The surface that this binder covered on porphobilinogen deaminase from Comamonadaceae combined exposed strands, the loops around them and a short stretch of helix. It offered nonpolar side chains, accessible backbone groups and scattered charges. The binder was a helical miniprotein of 90 residues.

Target sequence: MQHSSCIFLFSVPTAPQRIDTYAPEISTTLMVKKVIIATRESRLALWQAEHVKALLEARMGWQVELLGMTTMGDQIQDRSLSKVGGKGLFVKELEVAIEEGRADMAVHSLKDVPMDLPDGFALACVLERGDPHDAFVSNNFDSLAALPLGAVVGTSSLRRLVLLKAIRPDLLVKPLRGNLDTRLRKLDEGQYDAIVLAAAGLQRLGMQARIKSIFSSQDMLPAAGQGALGIEVAASRSDLIQDLATLADMPTWLAVTAERTVSRAMGGSCSMPLAAFTTGNAAEGLLLRAAWGDPASDQLASTPLKPMVYASDTASVSNFAQAEALGDKVASALRAGGAVWTNNAGLVQGQ

Starting binder: SEEEEEEEEKEEVIEELEEFFKEKVKEYVGDLAMDAFFGLSYIRQYKNGYVSINNPEFWALLREIAQDLAEEGEKHGYDMSELYELLSLI

Here is the predicted structure of the unmutated complex.
């Protein structure tokens, strides 16, 4: 007896018998989709990949495997090696795995990925957003306001640098690199009085007890897409793009599209001194706020400087084009207020 | 006075470091450009009166970022001899 369908993974152990009476409509055999998620092996990256794996299994019935990829950044806690690799090296390794057919998708925190993906890739899904806010983490102090004059605060984010200086210009902001565990260890070893981390990362790993306070968005406007996860696939995988769209949280996706459009319009780098954050809802009006600061500005002057530039606007947003229009409008207002980014800080050395 | 001379020497090194970082922010990419930005940020905090020239943490941070930049710049093939010379003065 012969299988007439293209499905052959049911094959039988040895013995068989085949019966025509049987190739049943029941065995109309939708293949169980099998997918591989390429992921870094840091605790937070694995949490994110496992989270998506569980969603795909529960909501779609897919068989999902993780392909763990060791990178220099995941194994190395040395600041100098993270400077060589940067965020772009990690994303590139995952994309190579997809191009080579070793994996079907990658999961990203959207704040770490530029809006324009390389040719051949697509953002297939944006999931329901986690906490978009920043967390103040310190062993000895309860809040930013409690820090002594001249305290050392750790971050490598130019966004956090300019926003911290706007509130507490006396603080010495020292670069802090590495994965989440490395950053916490450096704090615990006494290298910093406090550090700033995304609240979602700590909450996802069950480390909310490390959070001494959460910044209001008034004081620390979030990065574009902060707290949201996205799924990247090869653009040729129209099957995945179609299927994964059913998993998407459209309110989140529209909101982060408006935010990330500001980033794209201002130069497209995830490392710019730029914040963009939406509140409200798409039907009644999204409020998009953005902030930009020059990290090298000289406030004492022979030359007038604008240490921070803010812009905001509101629009009804029901599709991606309207989200992008809102983002472009806010970016234009930032530029009209003096925001300019002409430096190379976000580009990867030695491509 | 000796105290005035020491402060003038420190201020001269700061001016040279500032000019170095300003040029390199425009020239470098990635983490090299970021380290130059952090160096500028420390110098600008001093110039704006938020940090004393005699604050040992200010100098420790400035040395650390300059040393990191010099080592990483050499790995990328940049001539870092000017920065090493400035480091020897602090």
């Amino acid at each position: 007896m012969q299988h007439s369908s293209c499905i052959f993974l049911f094959s039988v152990p040895t013995a068989p018998q085949r019966i025509d009476t049987y190739a049943p409509e029941i065995s109309t055999t939708l293949m169980v989709k099998k997918v591989i998620i390429a992921t870094r092996e840091s605790r937070l990256a694995l949490w994110q990949a496992e989270h998506v794996k569980a969603l795909l299994e529960a909501r779609m019935g897919w068989q999902v495997e993780l392909l763990g990829m060791t990178t220099m950044g995941d194994q190395i806690q040395d600041r100098s090696l993270s400077k060589v690799g940067g965020k772009g090296l990690f994303v590139k390794e995952l994309e190579v795995a997809i191009e080579e057919g070793r994996a079907d998708m990658a999961v990203h925190s959207l704040k770490d990925v530029p809006m324009d993906l390389p040719d051949g890739f697509a953002l297939a899904c944006v999931l329901e957003r986690g906490d978009p806010h920043d967390a103040f983490v310190s062993n000895n102090f309860d809040s930013l306001a409690a820090l002594p004059l001249g305290a050392v605060v750790g971050t490598s984010s130019l966004r956090r640098l300019v926003l911290l200086k706007a509130i507490r210009p006396d603080l010495l902001v020292k670069p802090l690199r590495g994965n989440l565990d490395t950053r916490l260890r450096k704090l615990d070893e006494g290298q910093y009085d406090a550090i700033v981390l995304a609240a979602a990362g700590l909450q996802r790993l069950g480390m909310q007890a490390r959070i001494k306070s959460i910044f209001s968005s008034q004081d620390m406007l979030p990065a574009a897409g902060q707290g949201a996860l996205g799924i990247e696939v090869a653009a040729s995988r129209s099957d995945l793009i179609q299927d994964l769209a059913t998993l998407a949280d459209m309110p989140t996706w529209l909101a982060v599209t408006a935010e990330r459009t500001v980033s794209r319009a201002m130069g497209g780098s995830c490392s710019m001194p730029l914040a963009a954050f939406t509140t409200g809802n798409a039907a009644e009006g999204l409020l998009l706020r953005a902030a930009w600061g020059d990290p090298a500005s000289d406030q004492l002057a022979s030359t007038p400087l604008k240490p921070m530039v803010y812009a905001s606007d509101t629009a009804s947003v029901s599709n991606f084009a309207q989200a992008e229009a809102l983002g472009d409008k806010v970016a234009s207002a930032l530029r009209a207020g003096g925001a300019v980014w002409t430096n190379n800080a976000g580009l990867v050395q030695g491509q | 006075s000796e105290e005035e001379e020491e402060e003038e020497e420190k201020e001269e090194v700061i001016e040279e470091l500032e000019e170095f970082f300003k040029e390199k922010v425009k020239e470098y990419v990635g983490d090299l450009a970021m380290d130059a930005f952090f160096g500028l940020s420390y110098i600008r905090q001093y110039k704006n009166g938020y940090v004393s020239i005699n604050n040992p943490e200010f100098w420790a941070l400035l040395r650390e970022i300059a040393q990191d930049l010099a080592e990483e710049g050499e790995k990328h093939g940049y001539d870092m001899s000017e920065l090493y010379e400035l480091l020897s003065l602090i």

All structures and binding outcomes described here were predictions, with no affinity measurements behind them. Each mutant was made from, and compared with, the best design so far, called the baseline.

At the start, the binder's second helix supplied most of the interface. Its F38 lay against target V173 and P175, its S41 and Q45 met target K165, and its D31 and D35 paired with target R177. The third helix covered target L172 and K174.

The mutation F37L, in the second helix, was predicted to strengthen binding greatly. The phenylalanine had rested against target P295, A296, W341, N343 and A345. Leucine kept P295 and reached target L158, while binder S41 gained a hydrogen bond to the P295 backbone. The smaller side chain may have let the helix seat better despite having fewer partners. This mutant became the baseline.

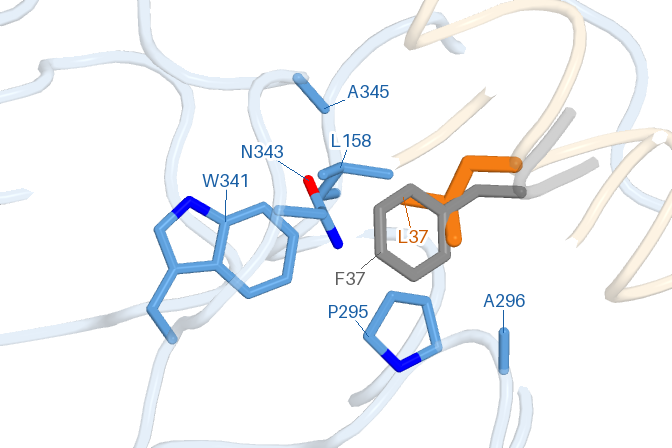
F37L, with the old side chain gray, the new one orange, and target residues including L158, P295 and W341 blue. These views use one predicted model apiece and draw its polar contacts as dashes; some don't hold up in repeat predictions, and the text doesn't count them.

V25G+Q45G+E64D came out far behind in the prediction. Binder Q45 had lain along target K165 and hydrogen-bonded to the backbone of P169 and L171, and glycine did neither. The shorter D64 lost the salt bridge to target K174, and G25 only grazed target N343. Glycines can also destabilize helices, so any of the three mutations could have contributed.

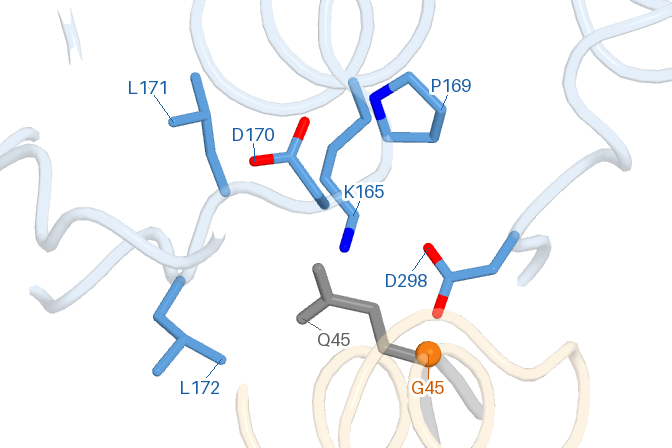
Q45G beside target K165, P169 and L171.

D35S+F38I+D68L was predicted to be strongly deleterious. The binder could not be placed reliably, so its new contacts were unknown. In the baseline, D35 had paired with target R177, F38 had nestled among target S156, L158, V173 and P175, and D68 had lacked a steady partner. Loss of the salt bridge or the aromatic ring was thus a plausible cause.

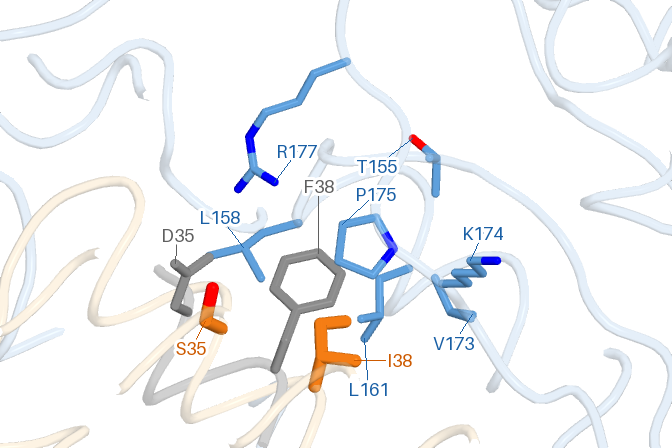
F38I and D35S with target L158, V173, P175 and R177.

R44V+E57R+E72N was computed to be highly unfavorable. Binder R44 had hydrogen-bonded to the backbone of target A296 and formed a salt bridge with D298, tasks beyond a valine side chain. E57 had touched target V152 and L172. The binder shifted, and none of the new residues held a lasting contact. Losing R44 may have released this edge of the interface, although its effect was not isolated.

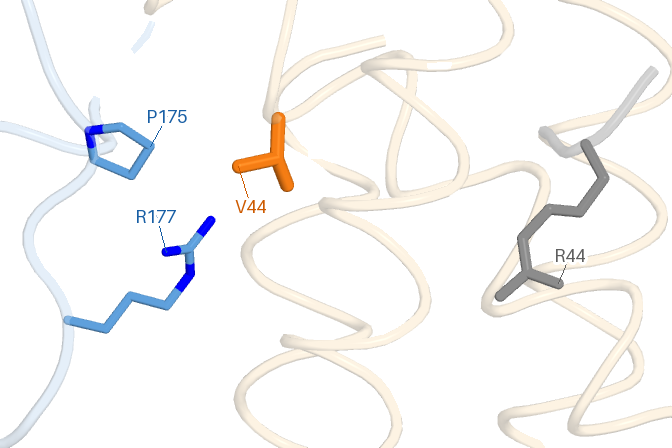
R44V, with the old binder overlaid on the new pose and target P175 and R177 drawn.

The mutant L32Q+F38L+Q45L was predicted to bind far more weakly, and no dependable arrangement of the complex emerged. Binder L32 had made no steady contact, which pointed toward the other two mutations. Leucine lacks both the broad ring of F38 and the hydrogen-bonding amide of Q45.

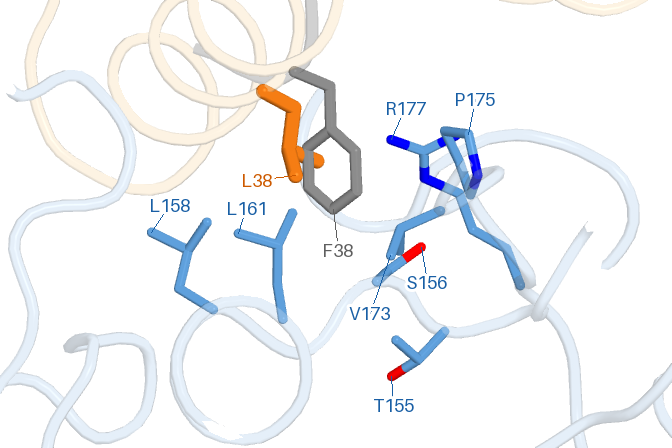
F38L among target S156, L158, V173 and P175.

Y50N, in the loop after the binder's second helix, was predicted to weaken binding sharply. Tyrosine had leaned on target P169, whereas asparagine only brushed target L300. The binder moved, losing the contact of its L40 with target A296 and the bond from its S41 to target P295. In this baseline, the ring apparently helped hold the binder in position.

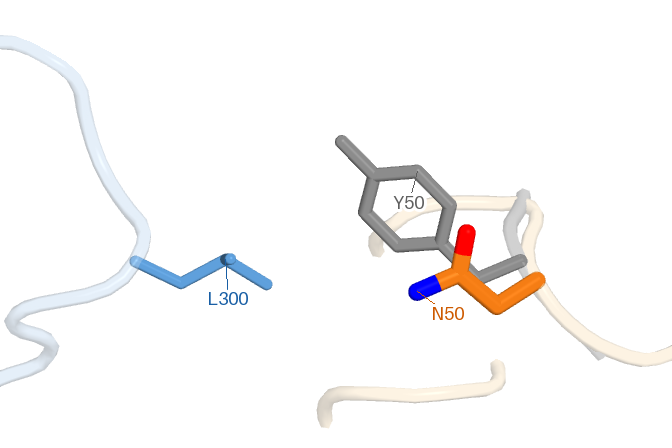
Y50N near target L300, with the old binder overlaid on the new pose.

H76K, in the third helix, was predicted to be neutral and was not kept. Histidine had had no steady partner, while lysine touched target S82 and hydrogen-bonded to its backbone. Such a peripheral bond may only have repaid the cost of ordering a flexible side chain.

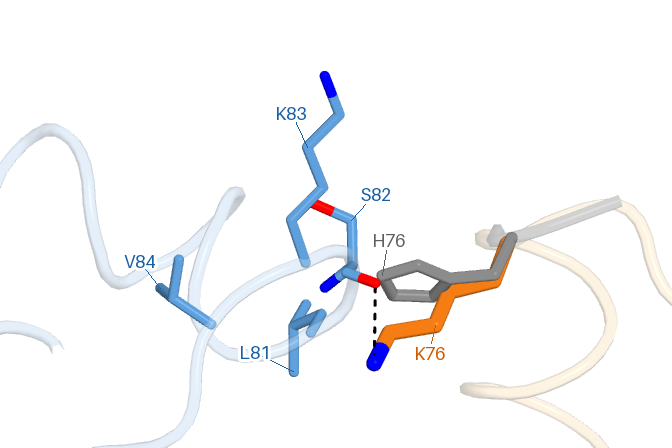
H76K beside target L81, S82, K83 and V84.

With L40M, the design fell far behind in the prediction. Leucine had sat against target A296, but methionine found no stable contact. Binder L37 also lost target L158, and binder S41 its bond to target P295. Leucine's branched shape therefore seemed to matter beyond its hydrophobicity.

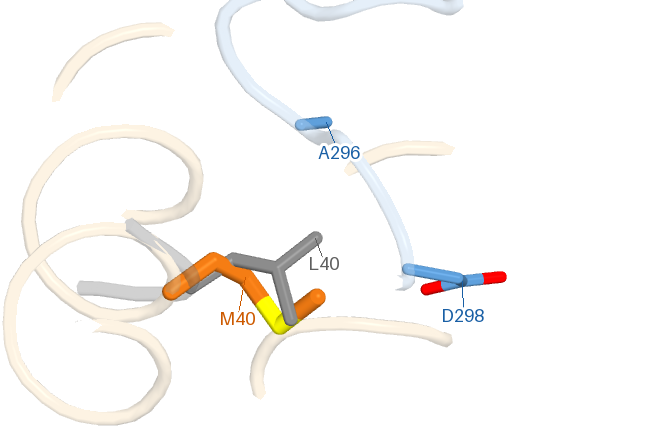
L40M with target A296 and D298.

L32E+Y42L+E72N was predicted to be beneficial. Binder Y42 had touched target V173 and bonded to its backbone, whereas leucine only skimmed target K165 and L172. Neither E32 nor N72 held a steady contact. Elsewhere, binder L37 gained target W341, and binder N48 bonded to the backbone of target S297. The mutated residues' own contacts did not explain the gain, which may have been indirect. All three mutations entered the baseline.

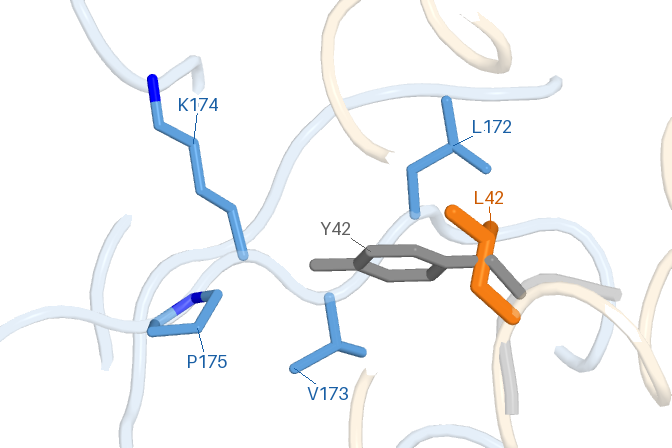
Y42L next to target L172, V173, K174 and P175.

Y50R was computed to be strongly unfavorable. Arginine kept the contact with target P169 and added a salt bridge to D298 and a hydrogen bond to the L300 backbone. Meanwhile, binder N48 lost its bonds to the backbone of target S297 and Q299. The new interactions may have displaced better ones.

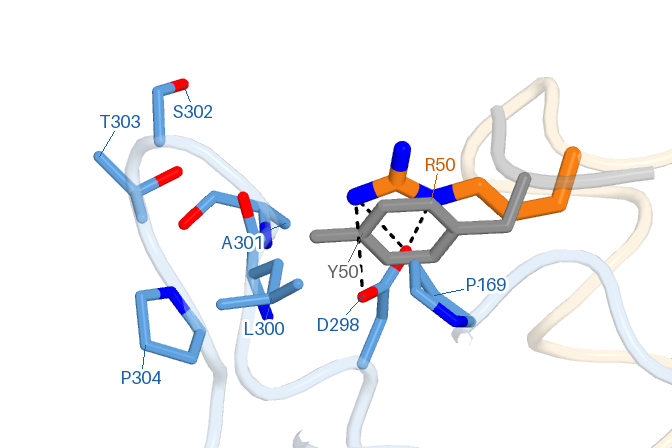
Y50R with target P169, D298 and L300.

A33H+S41D+L42I was predicted to bind much more weakly. Binder D41 formed a salt bridge with target K165 but lost serine's bond to the P295 backbone, as expected of a carboxylate with no hydrogen to donate. The bulky H33 gave up alanine's contacts with target N344 and A345, I42 remained marginal, and the binder shifted. Either position 33 or 41 may have suited its original small residue better.

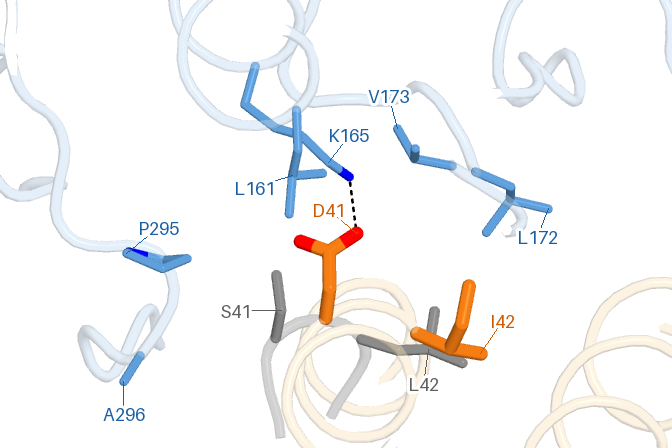
S41D and L42I with target K165, L172, V173 and P295.

V29S+E57R+L61V came out ahead in the prediction and became the baseline. Binder R57 now lay on target V152 and formed a salt bridge with D193, a charge that glutamate could not complement. V61 retained target L172 and K174 and added V152, while S29 let go of target N344. Binder D31 also gained a salt bridge to target R177. E57R had found no partner alongside R44V, so its value probably depended on the surrounding residues.

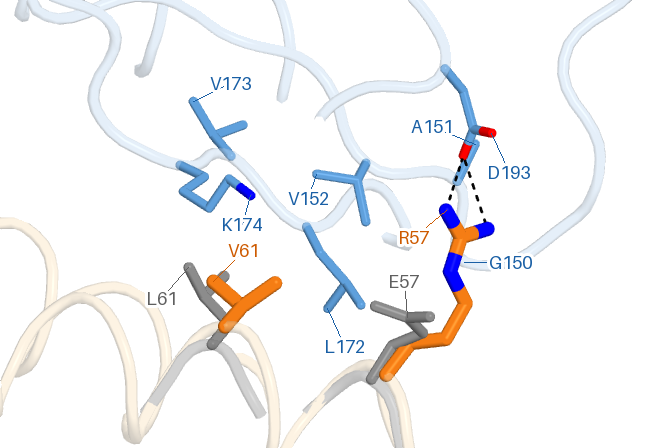
L61V and E57R against target V152, L172, K174 and D193.

On this baseline, Y50N was predicted to be neutral and was not retained. Asparagine now preserved the contact with target P169, and the binder stayed in place. The mutations acquired in between may have made its position less dependent on the tyrosine.

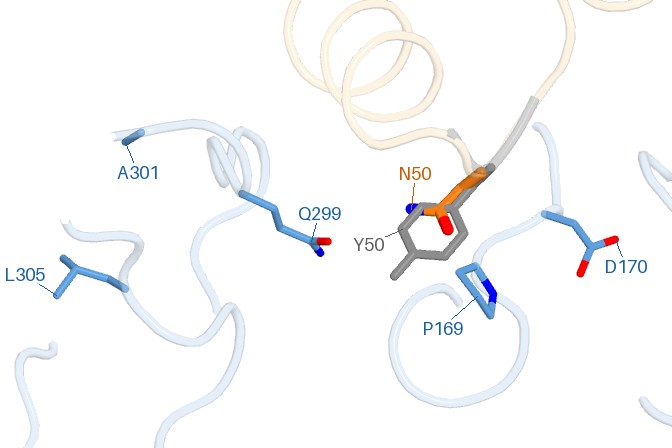
Y50N with target P169, D170 and Q299.

M34I+Y50N+H76K came out level in the prediction, leaving the baseline unchanged. Binder residue 34 exchanged target L158 for L347, N50 kept target P169, and K76 reached target K83. These changes seemed either minor or mutually offsetting.

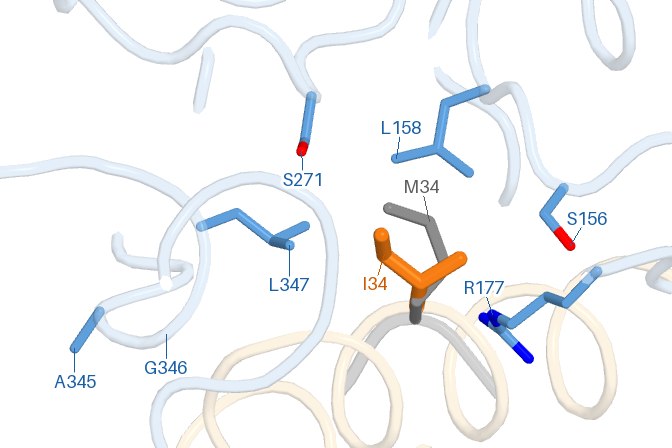
M34I with target L158 and L347.

I14L+Y50N+F58L was computed to be neutral and was not adopted. Binder position 14 had no steady target contact before or after, position 58 still only grazed target L172, and N50 again met target P169. Conservative changes outside the main contacts appeared to be tolerated.

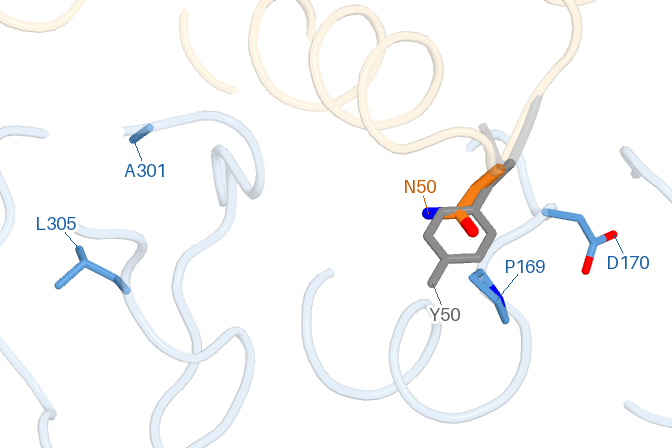
Y50N near target P169, D170, A301 and L305.

The best design overall carried V29S+L32E+F37L+Y42L+E57R+L61V+E72N. It was predicted to bind far more tightly than the starting binder, through a confidently modelled interface.

Final binder: SEEEEEEEEKEEVIEELEEFFKEKVKEYSGDEAMDALFGLSLIRQYKNGYVSINNPRFWAVLREIAQDLAENGEKHGYDMSELYELLSLI

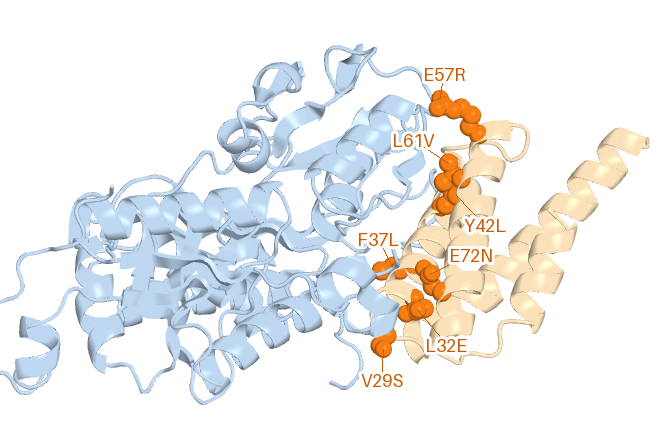
The final complex, with the target pale blue, the binder pale orange and the side chains that differ from the start as orange spheres.

The predictions favored a second helix with closely fitted nonpolar side chains: leucine at 37 against target L158 and P295, phenylalanine at 38 between target L158 and P175, and leucine at 40 on target A296. Polar residues framed this core. Binder D31 and D35 paired with target R177, S41 and Q45 bonded to target K165 and nearby backbone, and R44 held the backbone of target A296. On the third helix, the favored design placed V61 and I65 over target V152, L172 and P175, with R57 and E64 opposite target D193 and K174. Of these preferences, only the leucines at 37 and 40 were established by single mutations.

The predictions disfavored methionine at 40, arginine at 50, and combinations that replaced the F38 ring or removed the backbone-directed hydrogen bonds of S41, R44 or Q45. Tyrosine was the safest residue at 50, since asparagine was tolerated only in the later baseline. Added contacts at the rim did not by themselves improve predicted binding, and a well-seated second helix appeared to count for more.